# Shaping an antibody Fv against a HicA family toxin

The target is a bacterial HicA family toxin from a type II toxin-antitoxin system: MGKVERHELWMRLANRPNSVRLEELDQLLRLFGWELHNVRGSHHHYRRGAARLSIPLHRPTLKAVYVRRALAVMQEQIDDA

The starting binder is an antibody Fv: VH: QVQLQESGPGLVAPSQSLSITCTVSGFSLSNRVMNWVRQPPGKGLEWLGMIDFKGDTDYNSALKSRLSISKDNSKSQVFLKMNSLHTDDTARYYCARTRYEALEYWGQGTTLTVSS VL: DIVLTQSPASLSASVGETVTITCRASGNVFGYLAWYQQKQGKSPQLLVYYADNLADGVPSRFSGSGSGTQYSLKINSLQPDDFGSYYCQHYFEPEYTFGGGTKLEIK

Predicted structure:
Amino acid sequence: MGKVERHELWMRLANRPNSVRLEELDQLLRLFGWELHNVRGSHHHYRRGAARLSIPLHRPTLKAVYVRRALAVMQEQIDDA
Amino acid sequence: QVQLQESGPGLVAPSQSLSITCTVSGFSLSNRVMNWVRQPPGKGLEWLGMIDFKGDTDYNSALKSRLSISKDNSKSQVFLKMNSLHTDDTARYYCARTRYEALEYWGQGTTLTVSS
Amino acid sequence: DIVLTQSPASLSASVGETVTITCRASGNVFGYLAWYQQKQGKSPQLLVYYADNLADGVPSRFSGSGSGTQYSLKINSLQPDDFGSYYCQHYFEPEYTFGGGTKLEIK
């Protein structure tokens, strides 16, 4: 899994934030070094060092606002690298 | 370095509209989430809304019908527009940039007075 | 809609003292809580994010703690420059709300 692959997936999800499944976002988060820390209710809590994200599960797809939050935080990782 | 500078009209009559501009430097606006926060004189902070890297917005629900946040990435500017001003909208208005979802960088703010 | 209640609303303390300010949330915010300092006539400045992580350049005498609905900011060995107002803010889910603030004054 290279930097090109994670960038392509990031772009793909950014183009359709209202049609993203949890499994797709989880895959992208893992490519950016995030780990699922725990699940409380519908909320999937991810960590990467000191950084944290909470993703509420909605079916069949996640609410776009939470997808956009995650994408924005991953964009910060690219800028800081 | 990162800088944020708000500018606005200062004084506006009730029922008029407000436009405040936040000019940024030291980072790309296309890669960051920007927020607006206001503070009435002698009172606490009130979150107004945000605009993400794609230009999608979220707003304070009590004010949503009167607020619009937009940006121009090429000019490094974020805009706050507010319609139907009341004297209660008198406040200092701040733009702020997120990092780790918290508001890490703040402008100096600009004061709006709404007075008949 | 999550409401944050700060206590105390105001506090008098002397240089060198240790103080604690609390922030109670009406619902679980899972550690997505920040603290800001605002000195008289100045913009707010971030002190703590994710409940217990210090922002860059913040002295180690500041510390954040808490989980669930209960959070605290502790300031050890107060300095003259620490007097001002302190705000908590959650960012667990939109809307992002602030606490009412705590004014820290010199005794």

Numbering is sequential along each chain. Binder residues are marked VH or VL, and unmarked residues belong to the toxin.

The site has two parts. Its helical face presents hydrophobic Trp10, Leu71 and Ala72, basic Arg68 and Arg69, and acidic Glu76, Asp79 and Asp80, and is covered mainly by VH. The neighbouring strands, including His43 and Ala51 to Ser54, meet VL.

All structures and changes in binding here come from computation, not experiment. Each design is compared with the template, the best design so far, which at first is the starting Fv.

## 1. VH Phe53Ile and VH Thr98Tyr

These mutations are expected to reduce affinity greatly. In the template, VH Phe53 of CDR-H2 rests against Trp10, Leu71 and Ala72, while VH Thr98 grazes Glu76. The variant has no reliable modelled pose, so lost aromatic packing and crowding by the tyrosine are only possibilities.

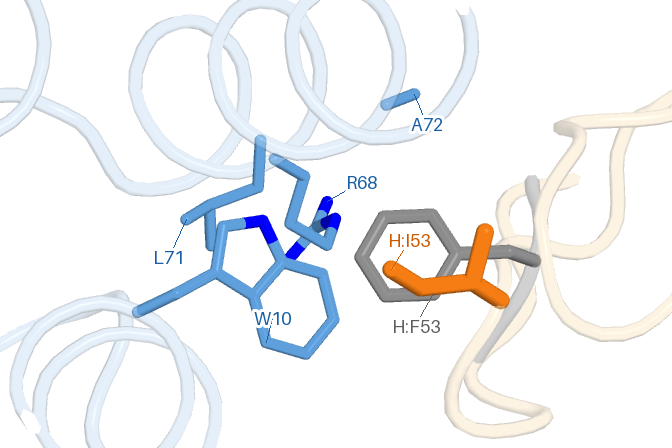
VH Phe53Ile beside Trp10, Arg68, Leu71 and Ala72, with the old side chain gray, the new one orange and target residues blue. In every panel, a dashed line is a polar contact in that particular model; the text goes by what most predictions agree on, which may be fewer bonds.

## 2. VH Asp52Ser

This single mutation is predicted to diminish binding sharply. VH Asp52 of CDR-H2 forms a salt bridge with Arg68, which neutral serine cannot reproduce. The variant cannot be placed with confidence, but the result suggests that this charge pair matters.

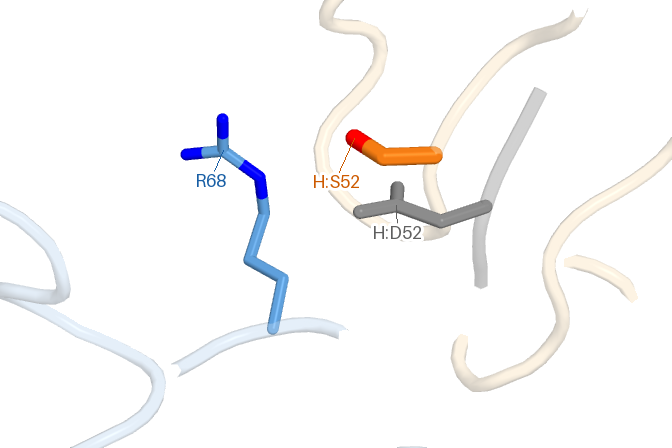
VH Asp52Ser beside Arg68.

## 3. VH Arg32Asn and VL Glu93Asn

This design is expected to be a much weaker binder. VH Arg32 of CDR-H1 lies against Glu76 and Asp79 and pairs with Asp79 and Asp80, while VL Glu93 touches Tyr66. Losing a positive charge at the acidic patch is a plausible cause, though the new pose is uncertain and neither mutation is isolated.

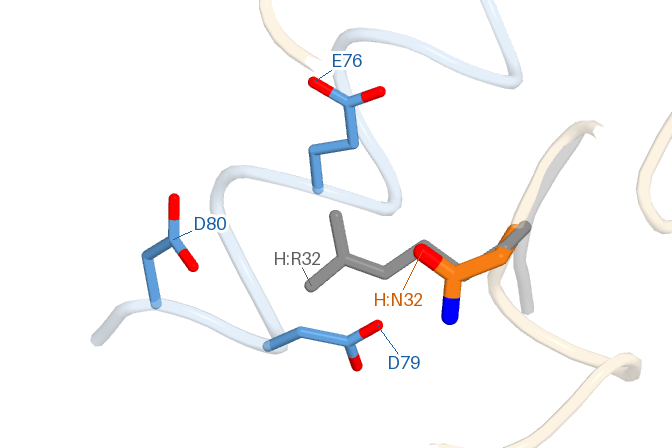
VH Arg32Asn, laid onto the template's pose, with Glu76, Asp79 and Asp80.

## 4. VH Asp52Lys and VL Tyr49Asn

The pair is far inferior by the score. Lysine reverses the charge that faces Arg68, probably turning attraction into repulsion. Framework residue VL Tyr49 only brushes Ala50, but its replacement may contribute too. No dependable pose emerges.

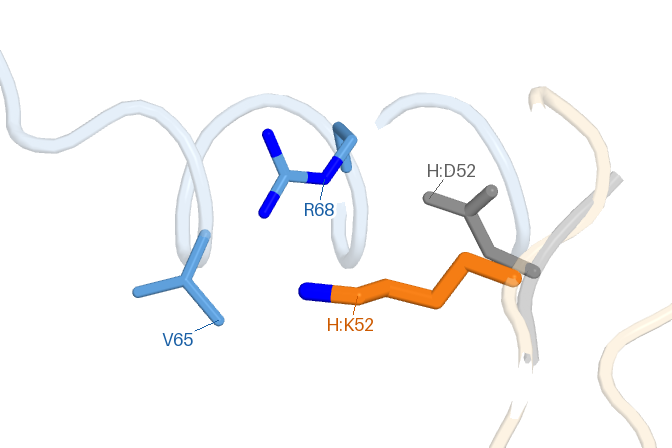
VH Asp52Lys, laid onto the template's pose, with Val65 and Arg68.

## 5. VH Arg32Ser and VH Phe53Tyr

Together these are predicted to be very harmful. Serine cannot keep the salt bridges to Asp79 and Asp80, and tyrosine would bring a hydroxyl to the hydrophobic patch around Leu71. Either could be costly, and the modelled complex is too uncertain to tell.

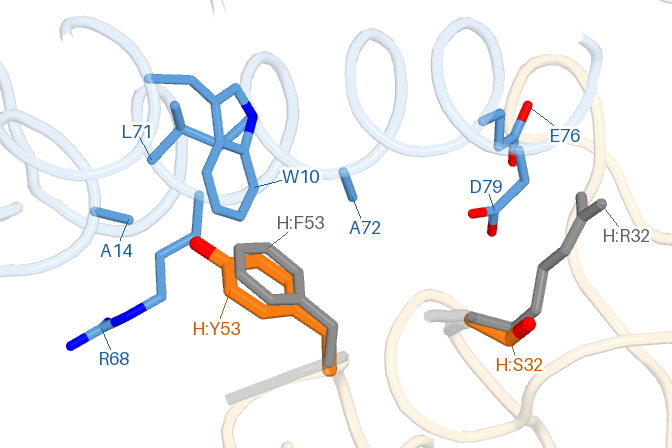
VH Phe53Tyr and VH Arg32Ser with Trp10, Leu71, Ala72, Glu76 and Asp79.

## 6. VH Arg99Thr and VL Asp52Glu

These mutations are expected to reduce affinity. VH Arg99 of CDR-H3 pairs with Asp80, whereas VL Asp52 hardly reaches the toxin's Arg52. Removing the salt bridge seems the likelier cause, although there is no trustworthy pose to check.

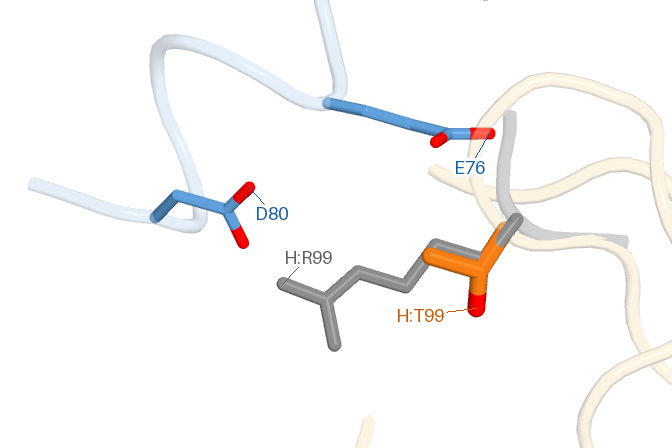
VH Arg99Thr near Glu76 and Asp80.

## 7. VH Asn31Arg and VL Tyr96Phe

This combination is predicted to boost binding greatly. VH Arg31 in CDR-H1 keeps the asparagine's packing against Gln75 and adds a salt bridge to Asp79. VL Phe96 gives up a marginal contact with Arg69, and VH Arg32 loses its bridge to Asp80. Extra positive charge at the acidic patch plausibly explains the gain, but the VL mutation may share the credit. Both enter the new template.

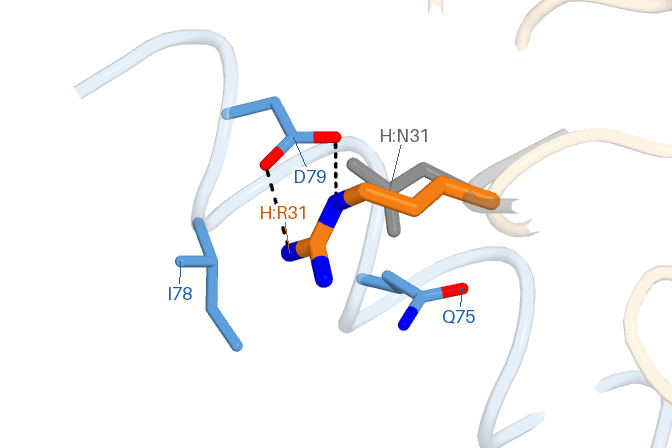
VH Asn31Arg with Gln75, Ile78 and Asp79.

## 8. VH Asp52Glu and VH Phe53Val

The design is inferior to the new template by the score. VH Glu52 preserves the bridge to Arg68 and also packs against it. VH Val53, however, leaves Trp10, Leu71 and Ala72 and merely skims Gln75, suggesting that valine is too small for the patch.

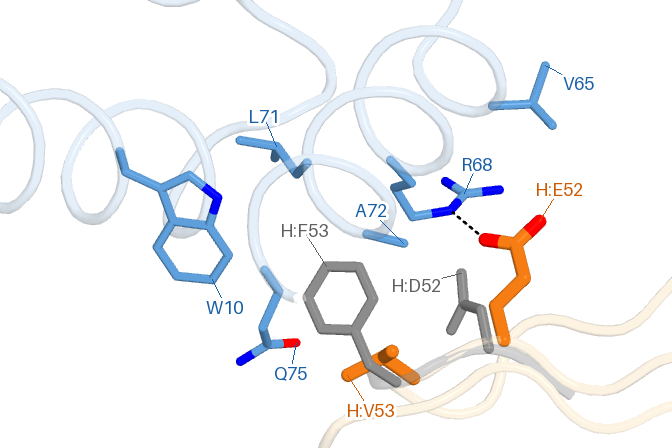
VH Phe53Val and VH Asp52Glu with Trp10, Arg68, Leu71, Ala72 and Gln75.

## 9. VH Arg99Lys and VH Tyr100Gly

A weaker binder is expected from this pair. Despite its charge, VH Lys99 does not hold the salt bridge to Asp80. VH Gly100 retains the backbone hydrogen bond to Glu76 but loses the tyrosine's packing on Val73 and hydrogen bond to Asp80. VH Glu101 also leaves Val73, so CDR-H3 appears to loosen generally.

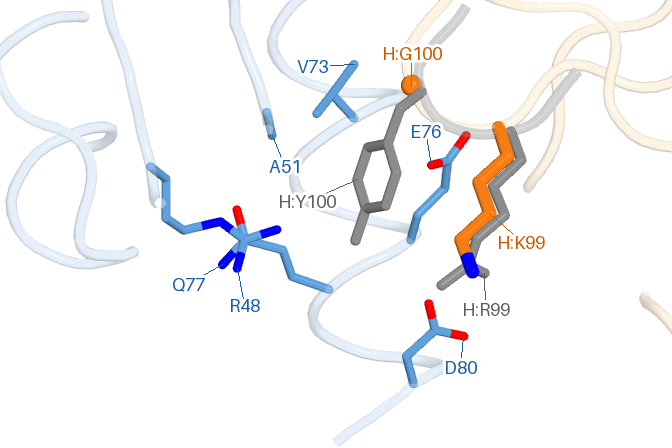
VH Tyr100Gly and VH Arg99Lys with Val73, Glu76 and Asp80.

## 10. VH Val33Gln and VH Tyr100Glu

These mutations are predicted to diminish binding severely. Yet contacts appear: VH Gln33 settles more closely on Ala72, VH Glu100 pairs with Arg48, VL Asn53 bonds to the Ala50 backbone, and VL Glu93 meets Tyr66. The tyrosine's contacts with Val73 and Asp80 vanish, and placing a carboxylate near Glu76 and Asp80 may cost more than the gains repay.

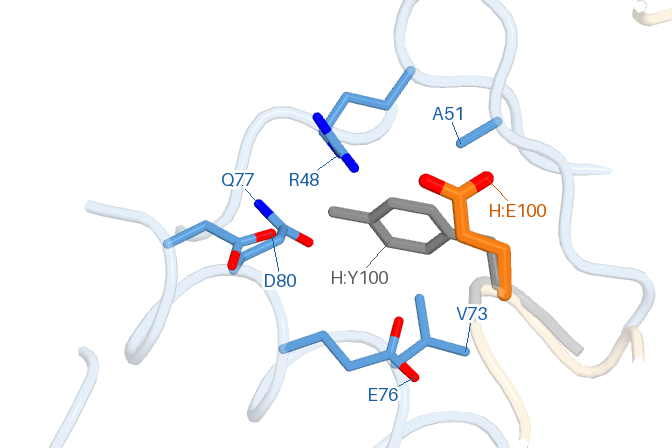
VH Tyr100Glu with Arg48, Val73, Glu76 and Asp80.

## 11. VH Lys54Val and VL Tyr32Asn

The pair is predicted to be harmless but no improvement, so the template stays. VH Val54 loses the lysine's hydrogen bond to the Ala14 backbone. VL Asn32 replaces the tyrosine's packing and backbone bonds along Arg52 to Ser54 with a hydrogen bond to Ser54. New contacts from the VL Glu93 backbone to Arg69 and from VL Pro94 to Val65 may compensate.

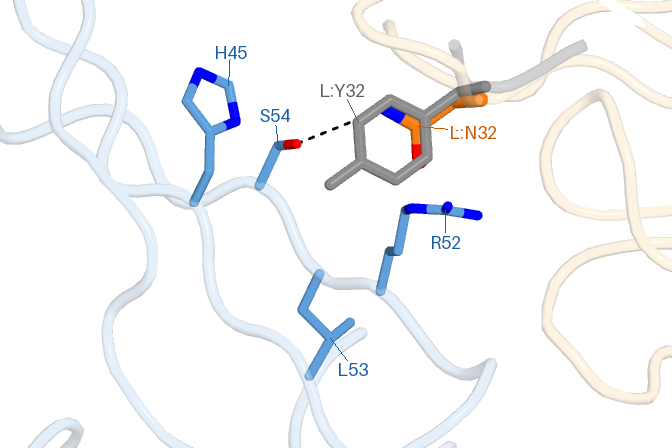
VL Tyr32Asn with His45, Arg52, Leu53 and Ser54.

## 12. VL Phe30Asp and VL Tyr50Gln

Expected affinity is essentially unchanged, and neither mutation is kept. Where VL Phe30 lies against Arg40 and His45, aspartate forms a salt bridge with the first and a hydrogen bond with the second. VL Gln50 still touches Arg52, adding backbone hydrogen bonds there and packing on Ala51. These strands seem to accept polar as well as aromatic partners.

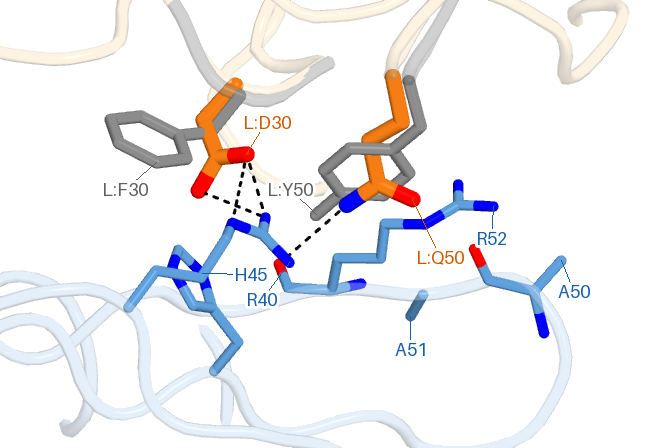
VL Tyr50Gln and VL Phe30Asp with Arg40, His45, Ala51 and Arg52.

## 13. VH Ala102Tyr

This mutation is expected to enhance affinity. Neither side chain makes a lasting contact with the toxin, but other residues shift: VH Tyr100 packs against Glu76, VH Glu101 moves from Val73 to Leu53, and VL Tyr32 gains a hydrogen bond to His45. The larger ring may act indirectly by shaping CDR-H3. This design becomes the template.

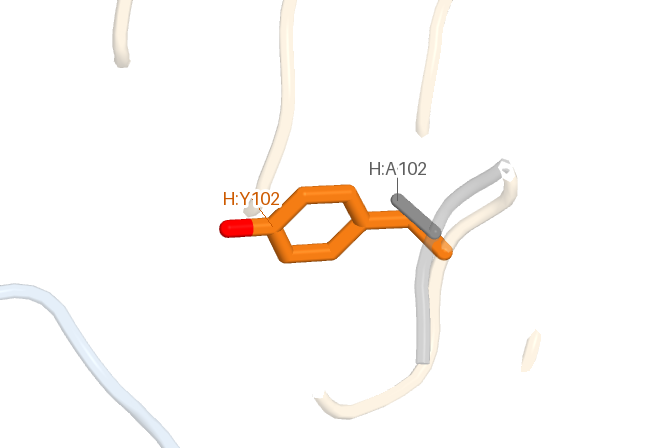
VH Ala102Tyr, with no target residue near enough to draw.

## 14. VH Arg31Ser and VL Gly31Tyr

By the score, this design is far inferior. VH Ser31 touches Gln75 and Asp79, but a hydrogen bond replaces the salt bridge, and VL Tyr31 finds no steady partner. VH Arg32, VH Tyr100 and VH Glu101 lose some packing, while other contacts form, including the bridge from VH Arg32 to Asp80. The lost charge may be responsible, as may the replacement of a flexible glycine.

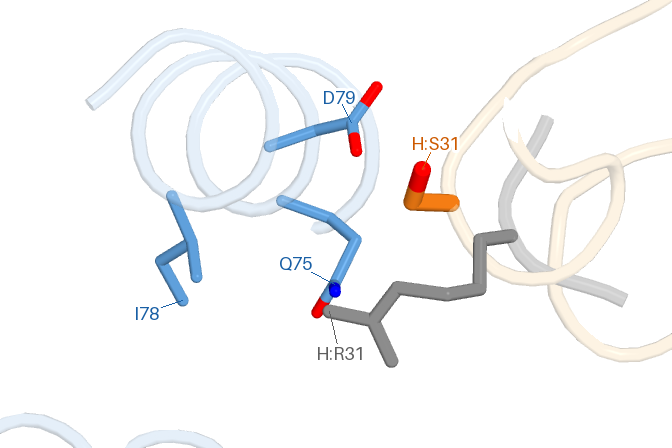
VH Arg31Ser with Gln75, Ile78 and Asp79.

## 15. VL Pro94Asn

The mutation is predicted to be harmful. VL Pro94 of CDR-L3 sits against Val65 and Tyr66, with a backbone hydrogen bond to Arg69. Asparagine only brushes these residues, and VH Glu101 loses Leu53. A nonpolar side chain probably suits this surface better.

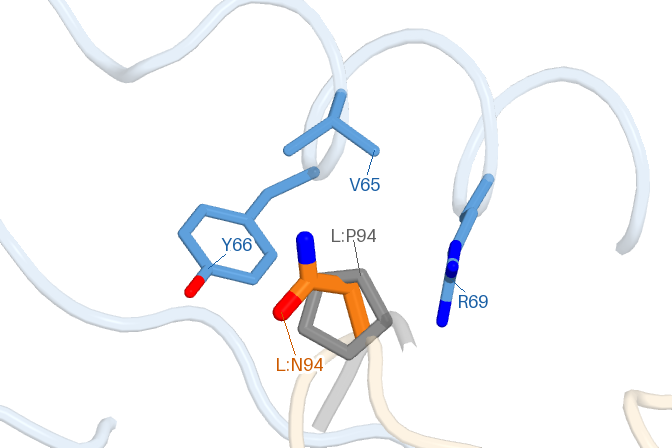
VL Pro94Asn with Val65, Tyr66 and Arg69.

## 16. VH Asp56Ser and VH Asp58Glu

This design is expected to be a stronger binder. In the template both CDR-H2 aspartates pair with Arg68, and VH Asp58 also pairs with Arg69. Now VH Ser56 packs against Arg68 and hydrogen bonds to it, VH Glu58 rests on Val65, and VH Phe53 gains contact with Arg68. With VH Asp52 already supplying a countercharge, closer packing may be worth more than additional salt bridges. Both mutations join the template.

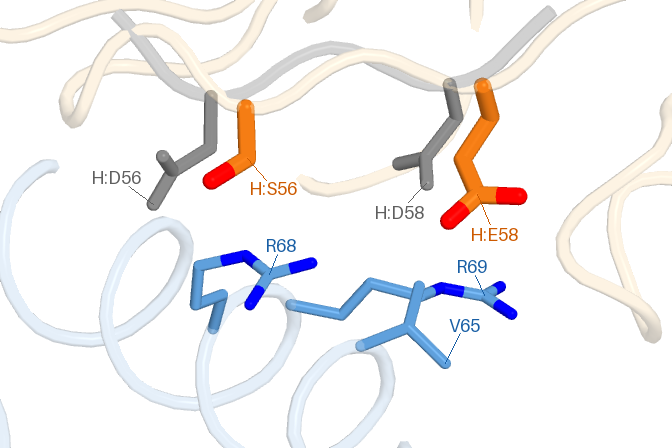
VH Asp58Glu and VH Asp56Ser with Val65, Arg68 and Arg69.

## 17. VH Arg31Tyr and VL Pro94Val

The pair is expected to reduce affinity greatly. VH Tyr31 lies against Gln75 and Asp79 but forms no salt bridge. VL Val94 keeps the packing on Val65 and Tyr66 and adds a backbone bond to Arg69, which also gains VL Glu93 and VL Phe96 as partners while losing VL Tyr91. As in design 14, the missing arginine is the leading suspect.

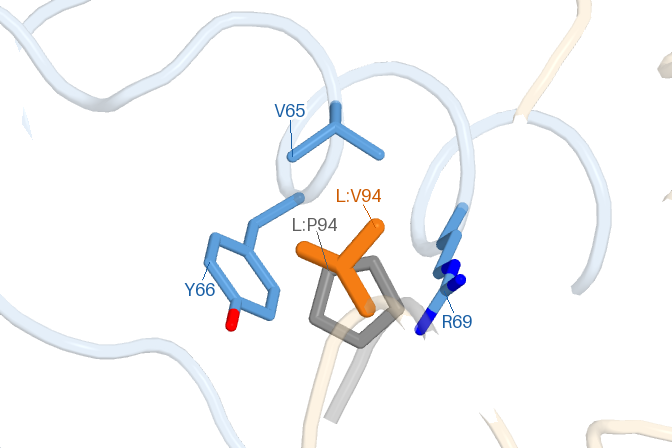
VL Pro94Val with Val65, Tyr66 and Arg69.

## 18. VH Arg99Asn and VL Pro94Val

These mutations are predicted to diminish binding. VL Val94 again preserves the packing, while VH Asn99 loses the bridge to Asp80. VH Glu58 gains a bridge to Arg68, but VH Ser56 loses its hydrogen bond there and VH Glu101 its bridge to Arg69. Since design 17 shares the valine, VH Arg31Tyr appears costlier than VH Arg99Asn. The valine's own effect remains unknown.

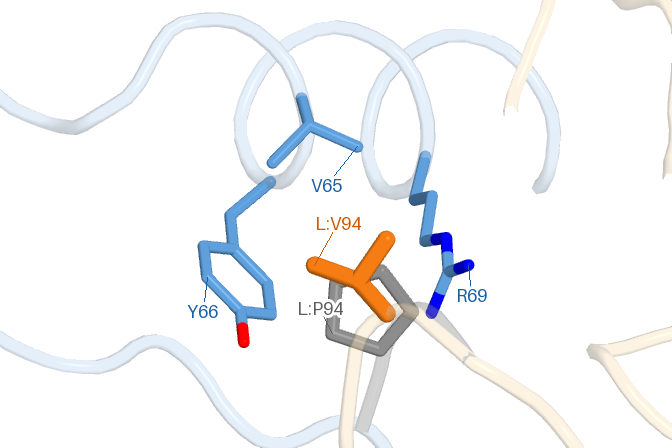
VL Pro94Val beside Val65, Tyr66 and Arg69.

## What this target wants from a binder

The best design is design 16, predicted to bind far more strongly than the starting Fv. It carries VH Asn31Arg, VH Asp56Ser, VH Asp58Glu, VH Ala102Tyr and VL Tyr96Phe.

Its sequence is: VH: QVQLQESGPGLVAPSQSLSITCTVSGFSLSRRVMNWVRQPPGKGLEWLGMIDFKGSTEYNSALKSRLSISKDNSKSQVFLKMNSLHTDDTARYYCARTRYEYLEYWGQGTTLTVSS VL: DIVLTQSPASLSASVGETVTITCRASGNVFGYLAWYQQKQGKSPQLLVYYADNLADGVPSRFSGSGSGTQYSLKINSLQPDDFGSYYCQHYFEPEFTFGGGTKLEIK

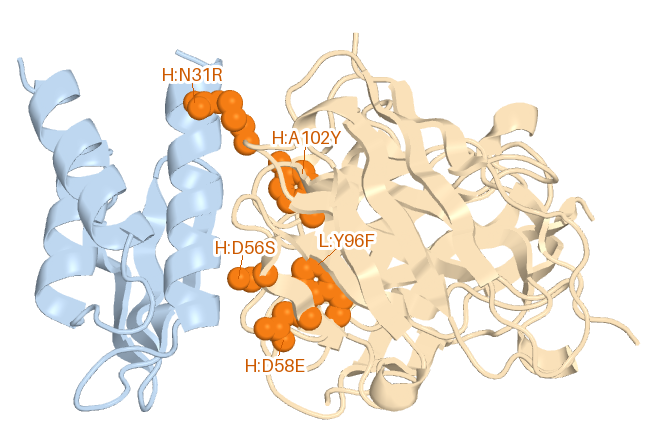
The final complex, with the target pale blue, the binder pale orange and the side chains that differ from the start as orange spheres.

The predictions favor matching the helical face patch by patch. Its acidic end takes VH Arg31 and VH Arg32 at Asp79, and VH Arg99 at Asp80. Its basic end takes VH Asp52 at Arg68 and VH Glu101 at Arg69, with VH Ser56 and VH Glu58 preferred as a pair over two more aspartates. For packing, the favored residues are VH Phe53 on Trp10, Leu71 and Ala72, VH Tyr100 on Val73, and VL Pro94 on Val65 and Tyr66. VH Tyr102 seems to help indirectly. Along the strands, VL Phe30, VL Tyr32 and VL Tyr50 supply aromatic contacts, though polar replacements are tolerated in the combinations tried.

The predictions argue against neutralizing VH Asp52 or putting asparagine in place of VL Pro94, each tested alone. On the less direct evidence of paired mutations, they also disfavor replacing the three arginines, changing VH Phe53, stripping the ring from VH Tyr100, and setting like charges against Arg68 or the acidic patch.